The target is UDP-glucose 4-epimerase from Bacteroidota.

Target sequence: MNQIKITALAKDVVRQLQNRHGRLMFHISGGCCDGTQPQCYELGEFRLGEVDIKLGDVCDCAIYTTNDQLAFWKDTELTLDVSPGKGGGFSLEAPLGVRFIMKSSKCALNS

Starting nanobody binder, numbered sequentially along the chain: QVQLVESGGGSVQPGGSLRLSCVVSGYTFSIRAMGWFRQVPGKGLEWVSGIRIRYGDTYYADSVKGRFTISQDNAKNTVYLQMNSLKPEDTAMYYCAADDYIGYNLTDFQYWGKGTQVTVSS

A model of the two together, with the target as the first chain:
């Protein structure tokens, strides 16, 4: 299992969500570095299906992706961060006015 | 075994308001999330708003943020969508949906109502 890096700002948001909701999980469902954001859920509320594969852990929270995206994410350094703007869908950080983002070594501007 | 019945649709001028209701009945104890969706003929289903029933936290698509408010009344087993500052592009069939779980595909809810029409025309 890969440990995914996390910024200090994102860690503070994860801590706030853990205090309110308990144990958390994350899911990344495709895209490239600028088209997909991680979604945050309570552990157990997300419908995990046959296509969902554990990618690793971040702040002791499991992070999942789909099996067809696993090869894309598997060999990259990933960092969980936050940016301004509400998260999409049912992602738990949305009411806080922020959104989780995943930074990837494949999407670095300078190699 | 869960039934959803929407009401409150109708015709309104741009800038007007409507309140949709979704009454939930049947075996509802495991429902974790409810949402509103809309569909324009010839287009796909669009998620509009959602609510986590246990905590009451609310969620909105960018296209309706600041104009629409989802809420719940647990005593009446009802979820509402207050729609303000309506625009012609809000014209659609609106559906209420409910699910025991949440997935990354927002349109993959288990239970659906039959829909209520909202028409915004000048």
């Amino acid at each position: 299992m890969n440990q995914i890096k996390i910024t200090a700002l994102a860690k503070d948001v994860v801590r706030q969500l853990q205090n309110r909701h308990g144990r958390l999980m994350f899911h990344i469902s495709g895209g490239c570095c600028d088209g997909t954001q991680p979604q945050c859920y309570e552990l157990g509320e997300f419908r995990l299906g046959e296509v969902d594969i554990k990618l690793g852990d971040v702040c002791d929270c499991a992070i999942y992706t789909t099996n067809d995206q696993l090869a894309f994410w598997k060999d990259t350094e990933l960092t969980l961060d936050v940016s301004p703007g509400k998260g999409g869908g049912f992602s738990l950080e949305a009411p806080l006015g922020v959104r989780f983002i995943m930074k990837s070594s494949k999407c670095a501007l300078n190699s | 075994q869960v039934q959803l019945v929407e009401s409150g649709g109708g015709s309104v001028q741009p800038g007007g308001s409507l309140r949709l209701s979704c009454v939930v009945s049947g075996y509802t104890f495991s429902i974790r999330a409810m949402g509103w969706f809309r569909q324009v003929p010839g287009k796909g289903l669009e998620w509009v708003s959602g609510i986590r029933i246990r905590y009451g936290d609310t969620y909105y698509a960018d296209s309706v943020k600041g104009r629409f408010t989802i809420s719940q009344d647990n005593a009446k087993n009802t979820v509402y969508l207050q729609m303000n500052s309506l625009k012609p592009e809000d014209t659609a069939m609106y559906y209420c949906a409910a699910d025991d779980y949440i997935g990354y595909n927002l349109t993959d809810f288990q239970y659906w109502g039959k829909g209520t029409q909202v028409t915004v025309s000048s």

Every structure and binding outcome here is a computational prediction, not a measurement.

## Round 1: positions 57 and 102

Problem: With tyrosine in place of both Asp57 (CDR2) and Ile102 (CDR3), how would the binder fare against the starting design?

Solution: Likely better, and this becomes the working design. Position 57 trades a salt bridge with target Arg20 for hydrogen bonds to Arg20 and His21, packing against His21 as well as Pro95. Tyr102 keeps isoleucine's backbone hydrogen bonds to target Glu45 and Arg47 and extends its packing from Tyr41 and Phe90 to Glu45 and Phe46. Nearby, binder Arg32 gains a salt bridge with target Glu45. Both rings plausibly cover more surface, but their contributions cannot be separated here.

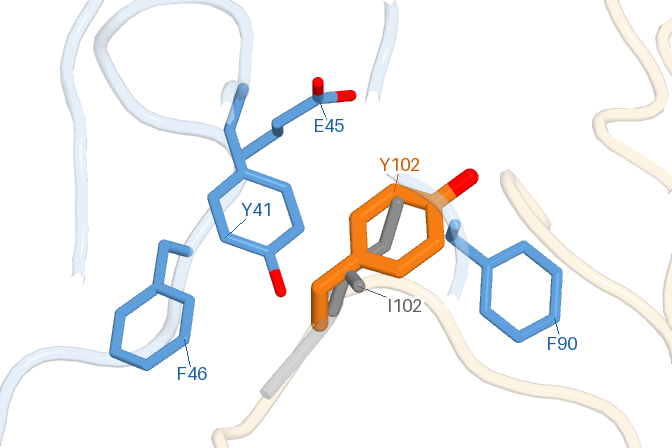
Tyrosine (orange) in place of Ile102 (gray), with target Tyr41, Glu45, Phe46 and Phe90 (blue). Each close-up shows one of several predicted models, with close polar atoms joined by dashes; a bond that most other predictions lack is treated as absent in the text.

## Round 2: position 57

Problem: Is a binder with serine in place of Tyr57 worth pursuing?

Solution: No, it is predicted to bind far worse, and Tyr57 stays. The complex cannot be modelled reliably. Serine keeps a hydroxyl but probably lacks the reach to hydrogen-bond with target Arg20 and His21, and it has no ring to rest on Pro95.

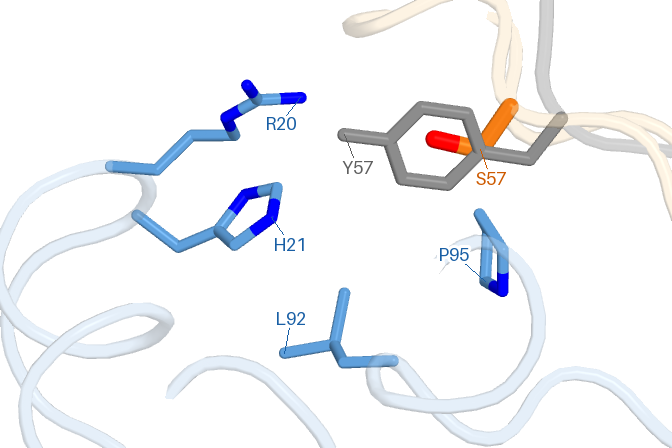
Serine in place of Tyr57, near target Arg20, His21 and Pro95.

## Round 3: positions 32 and 106

Problem: Does the binder lose affinity with lysine in place of Arg32 (CDR1) and phenylalanine in place of Leu106 (CDR3)?

Solution: Yes, predicted affinity falls, so neither is kept. Lys32 still touches target Glu45, but the salt bridge is gone despite the conserved charge. Phe106 retains leucine's contact with target Gly89 and loses Phe90. Either loss could matter.

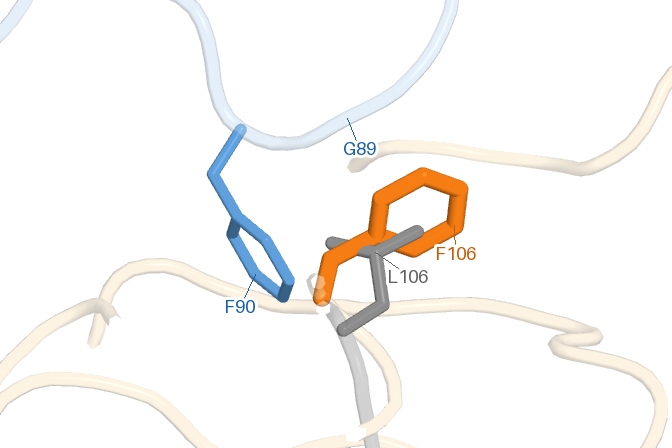
Phenylalanine in place of Leu106, near target Gly89 and Phe90.

## Round 4: positions 32 and 102

Problem: Were the binder to carry tyrosine in place of Arg32 and lysine in place of Tyr102, how would it fare?

Solution: Likely far worse than the working design, which stands. No dependable binding arrangement emerges. Tyrosine cannot supply arginine's salt bridge to target Glu45, and lysine brings a charge where a ring lay among target Tyr41, Phe46 and Phe90. Both are plausible causes.

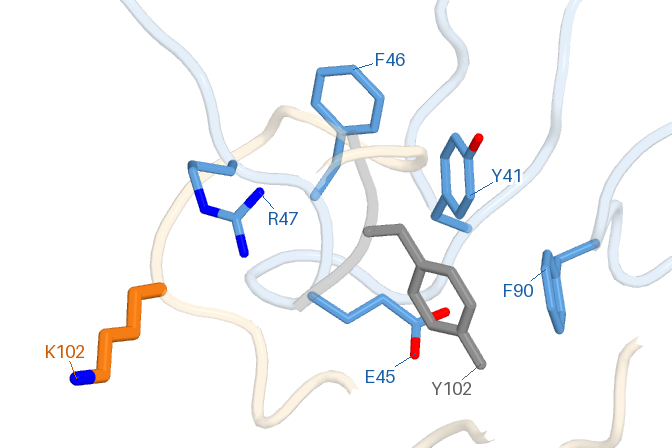
Lysine in place of Tyr102, overlaid on the earlier pose beside target Tyr41, Phe46 and Phe90.

## Round 5: positions 50 and 55

Problem: Are aspartate in place of Gly50 and isoleucine in place of Tyr55, both in the binder's CDR2, worth pursuing?

Solution: No, modelled binding is much weaker, and both are dropped. The binder's placement becomes uncertain. Gly50 only grazes target Phe90, so aspartate may crowd that ring with a charge. Isoleucine's side chain cannot reproduce tyrosine's hydrogen bonds to target His21 and Glu42.

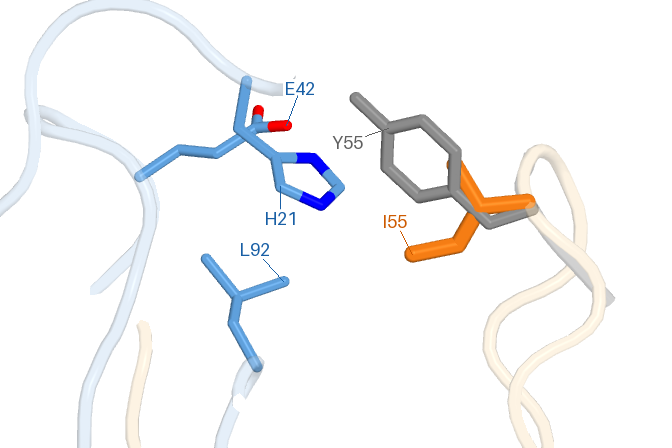
Isoleucine in place of Tyr55, overlaid on the earlier pose near target His21 and Glu42.

## Round 6: positions 55 and 57

Problem: Does the binder lose affinity with histidine in place of Tyr55 and aspartate in place of Tyr57?

Solution: Yes, a large loss is predicted, and both tyrosines remain. His55 still lies against target His21 but loses both hydrogen bonds and its contact with Glu42. Asp57 recovers the salt bridge to target Arg20 while giving up His21 and Pro95. Binder Tyr59 also loses its hydrogen bonds to the backbone of target Phe90 and Ser91. The recovered charge pair apparently cannot compensate.

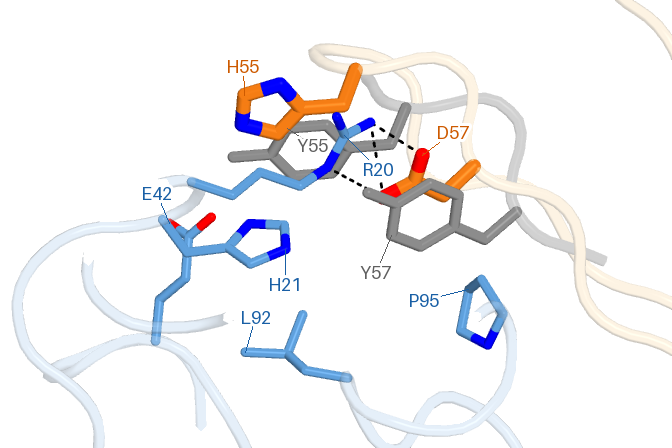
Histidine in place of Tyr55 and aspartate in place of Tyr57, near target Arg20, His21, Glu42 and Pro95.

## Round 7: position 57

Problem: How would a binder with glutamine in place of Tyr57 fare?

Solution: Likely far worse than the working design, so it is set aside. No trustworthy complex is found. Glutamine is longer than serine and can hydrogen-bond, which suggests that target His21 and Pro95 also call for a broad packing surface.

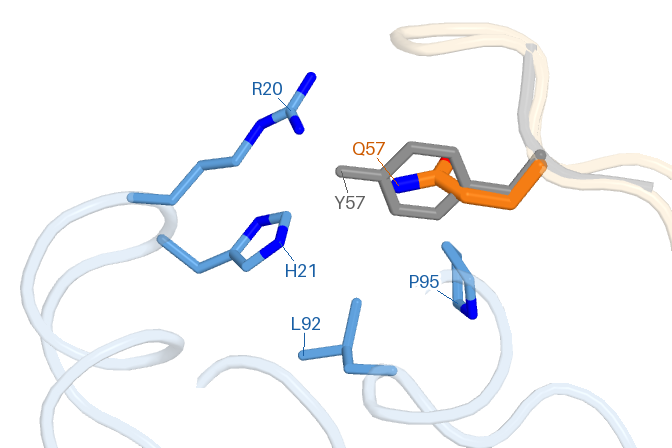
Glutamine in place of Tyr57, overlaid on the earlier pose near target Arg20, His21 and Pro95.

## Round 8: positions 102 and 104

Problem: Is a binder with isoleucine in place of Tyr102 and glutamate in place of Tyr104 (CDR3) worth pursuing?

Solution: No, it is expected to bind worse, and neither substitution carries forward. Ile102 loses target Phe46 and the backbone hydrogen bond to Arg47. Tyr104 lay against target His27, Phe46 and Val51, whereas glutamate hydrogen-bonds to His27 and Ser29 and touches Gln39 and Tyr41. The new bonds may not repay the lost packing or the cost of drawing a charge out of water.

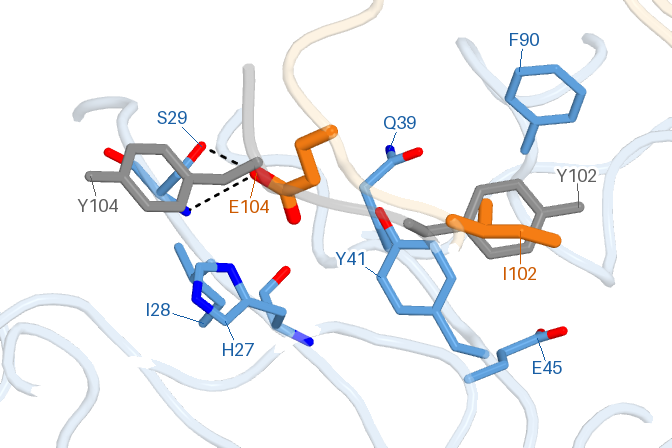
Isoleucine in place of Tyr102 and glutamate in place of Tyr104, near target His27, Ser29, Tyr41 and Phe90.

## Round 9: positions 52 and 104

Problem: Does the binder lose affinity with tyrosine in place of Arg52 (CDR2) and histidine in place of Tyr104?

Solution: Yes, computed affinity drops sharply, and the working design stands. The variant has no reliable pose. Arg52 forms a salt bridge with target Glu45, hydrogen-bonds to the Phe90 backbone and touches Leu92, a combination neutral tyrosine is unlikely to match. Histidine's own effect beside target His27 and Phe46 is unresolved.

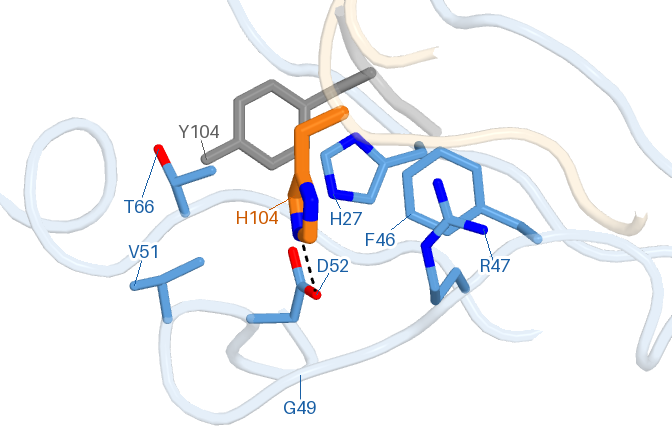
Histidine in place of Tyr104, near target His27, Phe46 and Val51.

## Round 10: position 104

Problem: Were the binder to carry serine in place of Tyr104, how would it fare?

Solution: Likely better, and Ser104 joins the working design. Tyrosine's packing against target His27, Phe46 and Val51 gives way to faint contact with His27, Ser29 and Phe46. The contacts do not explain the gain, though a smaller side chain might let the loop settle more comfortably.

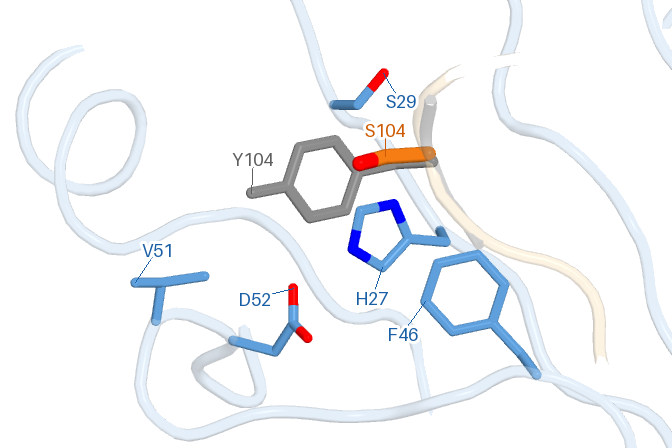
Serine in place of Tyr104, near target His27, Ser29 and Phe46.

## Round 11: position 57

Problem: Is histidine in place of the binder's Tyr57 worth pursuing?

Solution: No, predicted binding is far poorer, so tyrosine stays. The complex is too uncertain to interpret. Tyr57 now hydrogen-bonds to target His21 and rests against His21 and Pro95. Histidine's smaller, more polar ring may be unable to do both jobs.

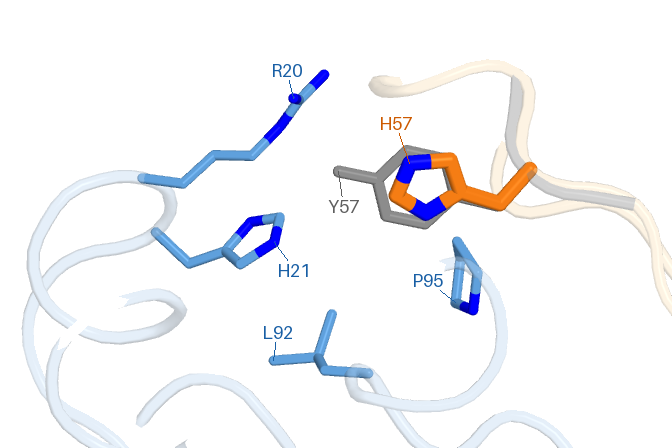
Histidine in place of Tyr57, near target Arg20, His21 and Pro95.

## Round 12: positions 50 and 57

Problem: Does the binder lose affinity with alanine in place of Gly50 and aspartate in place of Tyr57?

Solution: Yes, the modelled loss is large, and both are discarded. No convincing pose remains. Alanine adds a methyl group near target Phe90, while aspartate removes the ring that meets target His21 and Pro95. Given the other results at position 57, aspartate alone could account for the decline.

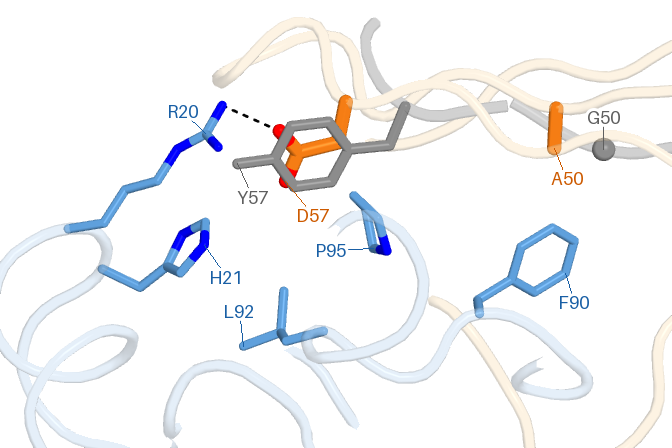
Alanine in place of Gly50 and aspartate in place of Tyr57, near target His21, Phe90 and Pro95.

## Round 13: positions 102 and 103

Problem: How would the binder fare with lysine in place of Tyr102 and valine in place of Gly103 (CDR3)?

Solution: Likely far worse than the working design, which is retained. Its position on the target is unresolved. Lysine again removes the ring from the target's aromatic patch. Glycine just brushes target Tyr41 and Phe46, and branched valine might crowd them or strain the loop. Neither substitution is tested alone.

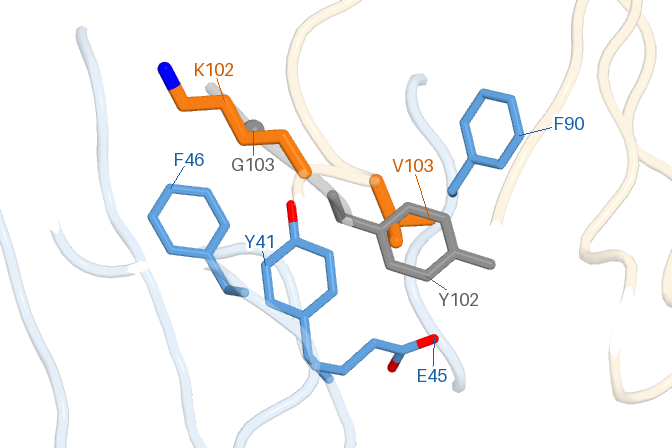
Lysine in place of Tyr102 and valine in place of Gly103, near target Tyr41, Phe46 and Phe90.

## Round 14: positions 33 and 103

Problem: Is a binder with proline in place of Ala33 (CDR1) and serine in place of Gly103 worth pursuing?

Solution: Yes, it is predicted to bind better and becomes the working design. Proline sits against target Phe90 as alanine did, and serine, like glycine, only skims Tyr41 and Phe46. Binder Arg32 even loses its salt bridge to target Glu45, so contacts offer no explanation. Both substitutions restrict backbone freedom and might steady the loops.

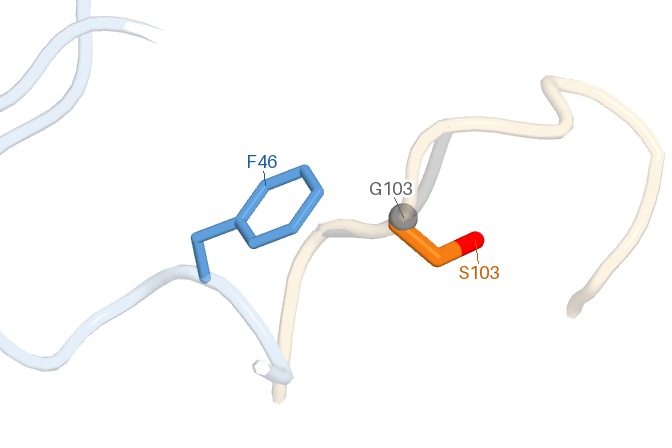
Serine in place of Gly103, beside target Phe46.

## Round 15: positions 52 and 103

Problem: Does the binder lose affinity with glycine in place of both Arg52 and Ser103?

Solution: Yes, a steep loss is expected, and neither is adopted. The complex is no longer credibly modelled. Gly52 has no side chain to reach target Glu45, Phe90 or Leu92. That is the likelier cause, since earlier working designs accommodate Gly103 beside target Tyr41 and Phe46.

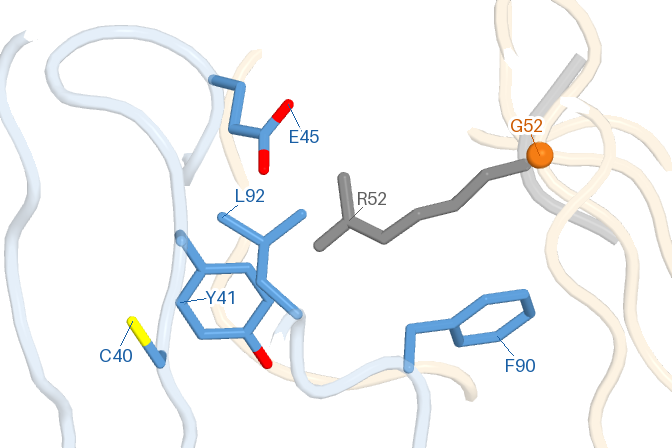
Glycine in place of Arg52, overlaid on the earlier pose near target Glu45, Phe90 and Leu92.

## Round 16: position 57

Problem: Were the binder to carry only aspartate in place of Tyr57, how would it fare?

Solution: Likely far worse, so Tyr57 remains. No reliable pose appears, even though aspartate pairs with target Arg20 in the starting design. This reversal isolates position 57 and suggests that tyrosine's fit against target His21 and Pro95 is worth more here than that salt bridge.

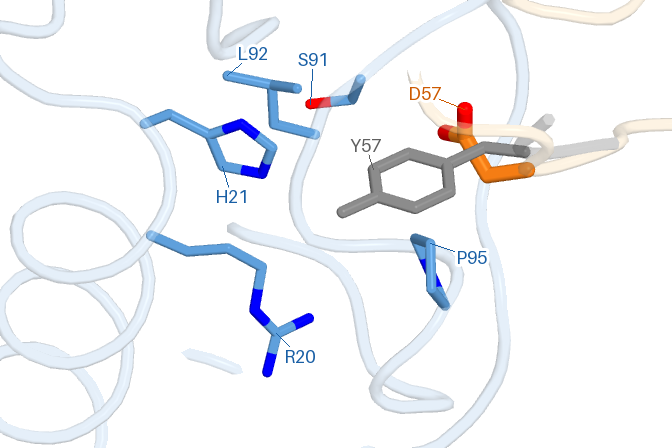
Aspartate in place of Tyr57, overlaid on the earlier pose near target Arg20, His21 and Pro95.

## Round 17: position 52

Problem: Is histidine in place of the binder's Arg52 worth pursuing?

Solution: No, computed binding is much worse, and arginine is kept. Histidine makes a hydrogen bond to target Glu45 instead of a salt bridge and loses Phe90 and Leu92. Binder Arg32 regains its salt bridge to Glu45, without rescuing the variant. Position 52 seems to need arginine's length and charge together.

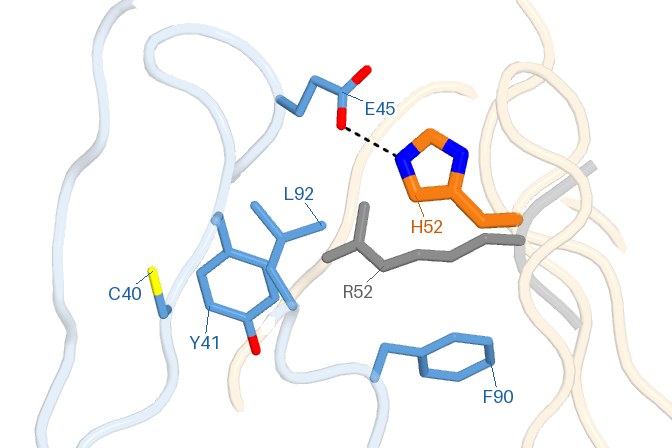
Histidine in place of Arg52, near target Glu45, Phe90 and Leu92.

## Round 18: position 103

Problem: Does the binder lose affinity with alanine in place of Ser103?

Solution: No, predicted affinity is about the same, and the working design keeps serine. Alanine makes similarly light contact with target Tyr41 and Phe46 and also grazes Arg47. The hydroxyl therefore appears dispensable.

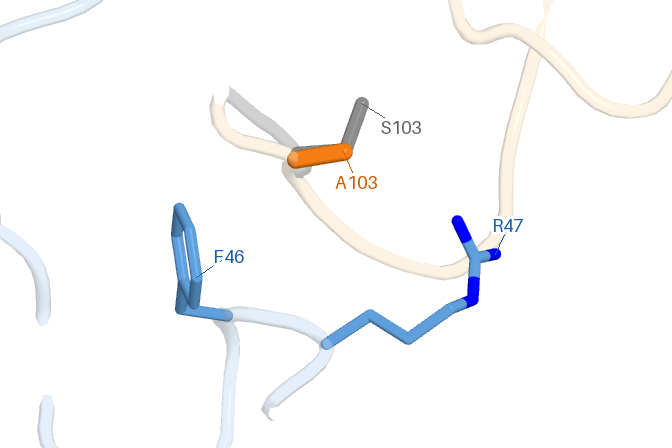
Alanine in place of Ser103, near target Phe46 and Arg47.

## What the target wants from a binder

The best design comes from round 14 and carries the substitutions Pro33, Tyr57, Tyr102, Ser103 and Ser104. It has a confidently modelled interface and is predicted to bind far better than the starting design.

Final sequence: QVQLVESGGGSVQPGGSLRLSCVVSGYTFSIRPMGWFRQVPGKGLEWVSGIRIRYGYTYYADSVKGRFTISQDNAKNTVYLQMNSLKPEDTAMYYCAADDYYSSNLTDFQYWGKGTQVTVSS

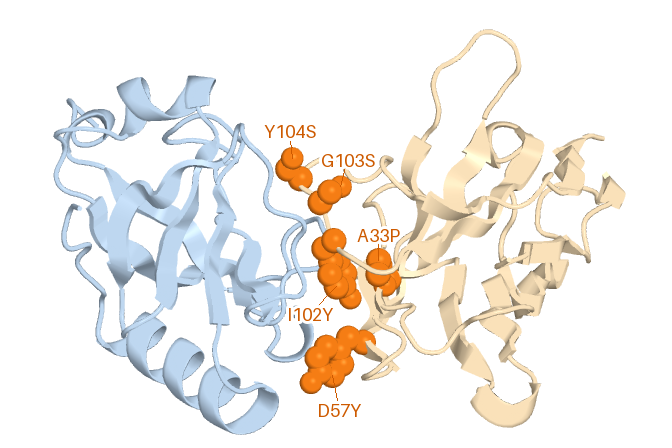
The final complex, with the target pale blue, the binder pale orange and the side chains that differ from the start as orange spheres.

The predictions favor a binder that surrounds target Phe90 with ring and aliphatic surfaces, supplied here by Pro33, Tyr59, Tyr102, Leu106 and Phe109. Binder Tyr102 also meets the target's Tyr41 and Phe46, while its backbone pairs with Glu45 and Arg47. On that same target loop, Arg47 is engaged by binder Asp99 and Tyr101, though neither is varied here.

The clearest preferences are in the binder's CDR2. Arginine at 52 links target Glu45, Phe90 and Leu92, and tyrosine at 57 covers target His21 and Pro95. Tyrosine at 55, which hydrogen-bonds to target His21 and Glu42, also looks useful, but is only replaced alongside other substitutions. At the edge of the CDR3 contact, the predictions favor small residues: serine or alanine at 103 and serine at 104.

They argue against smaller polar or acidic residues at binder position 57 and against giving up Arg52. With less certainty, because the substitutions come in pairs, they also discourage lysine at 102, replacing Gly50 and valine at 103.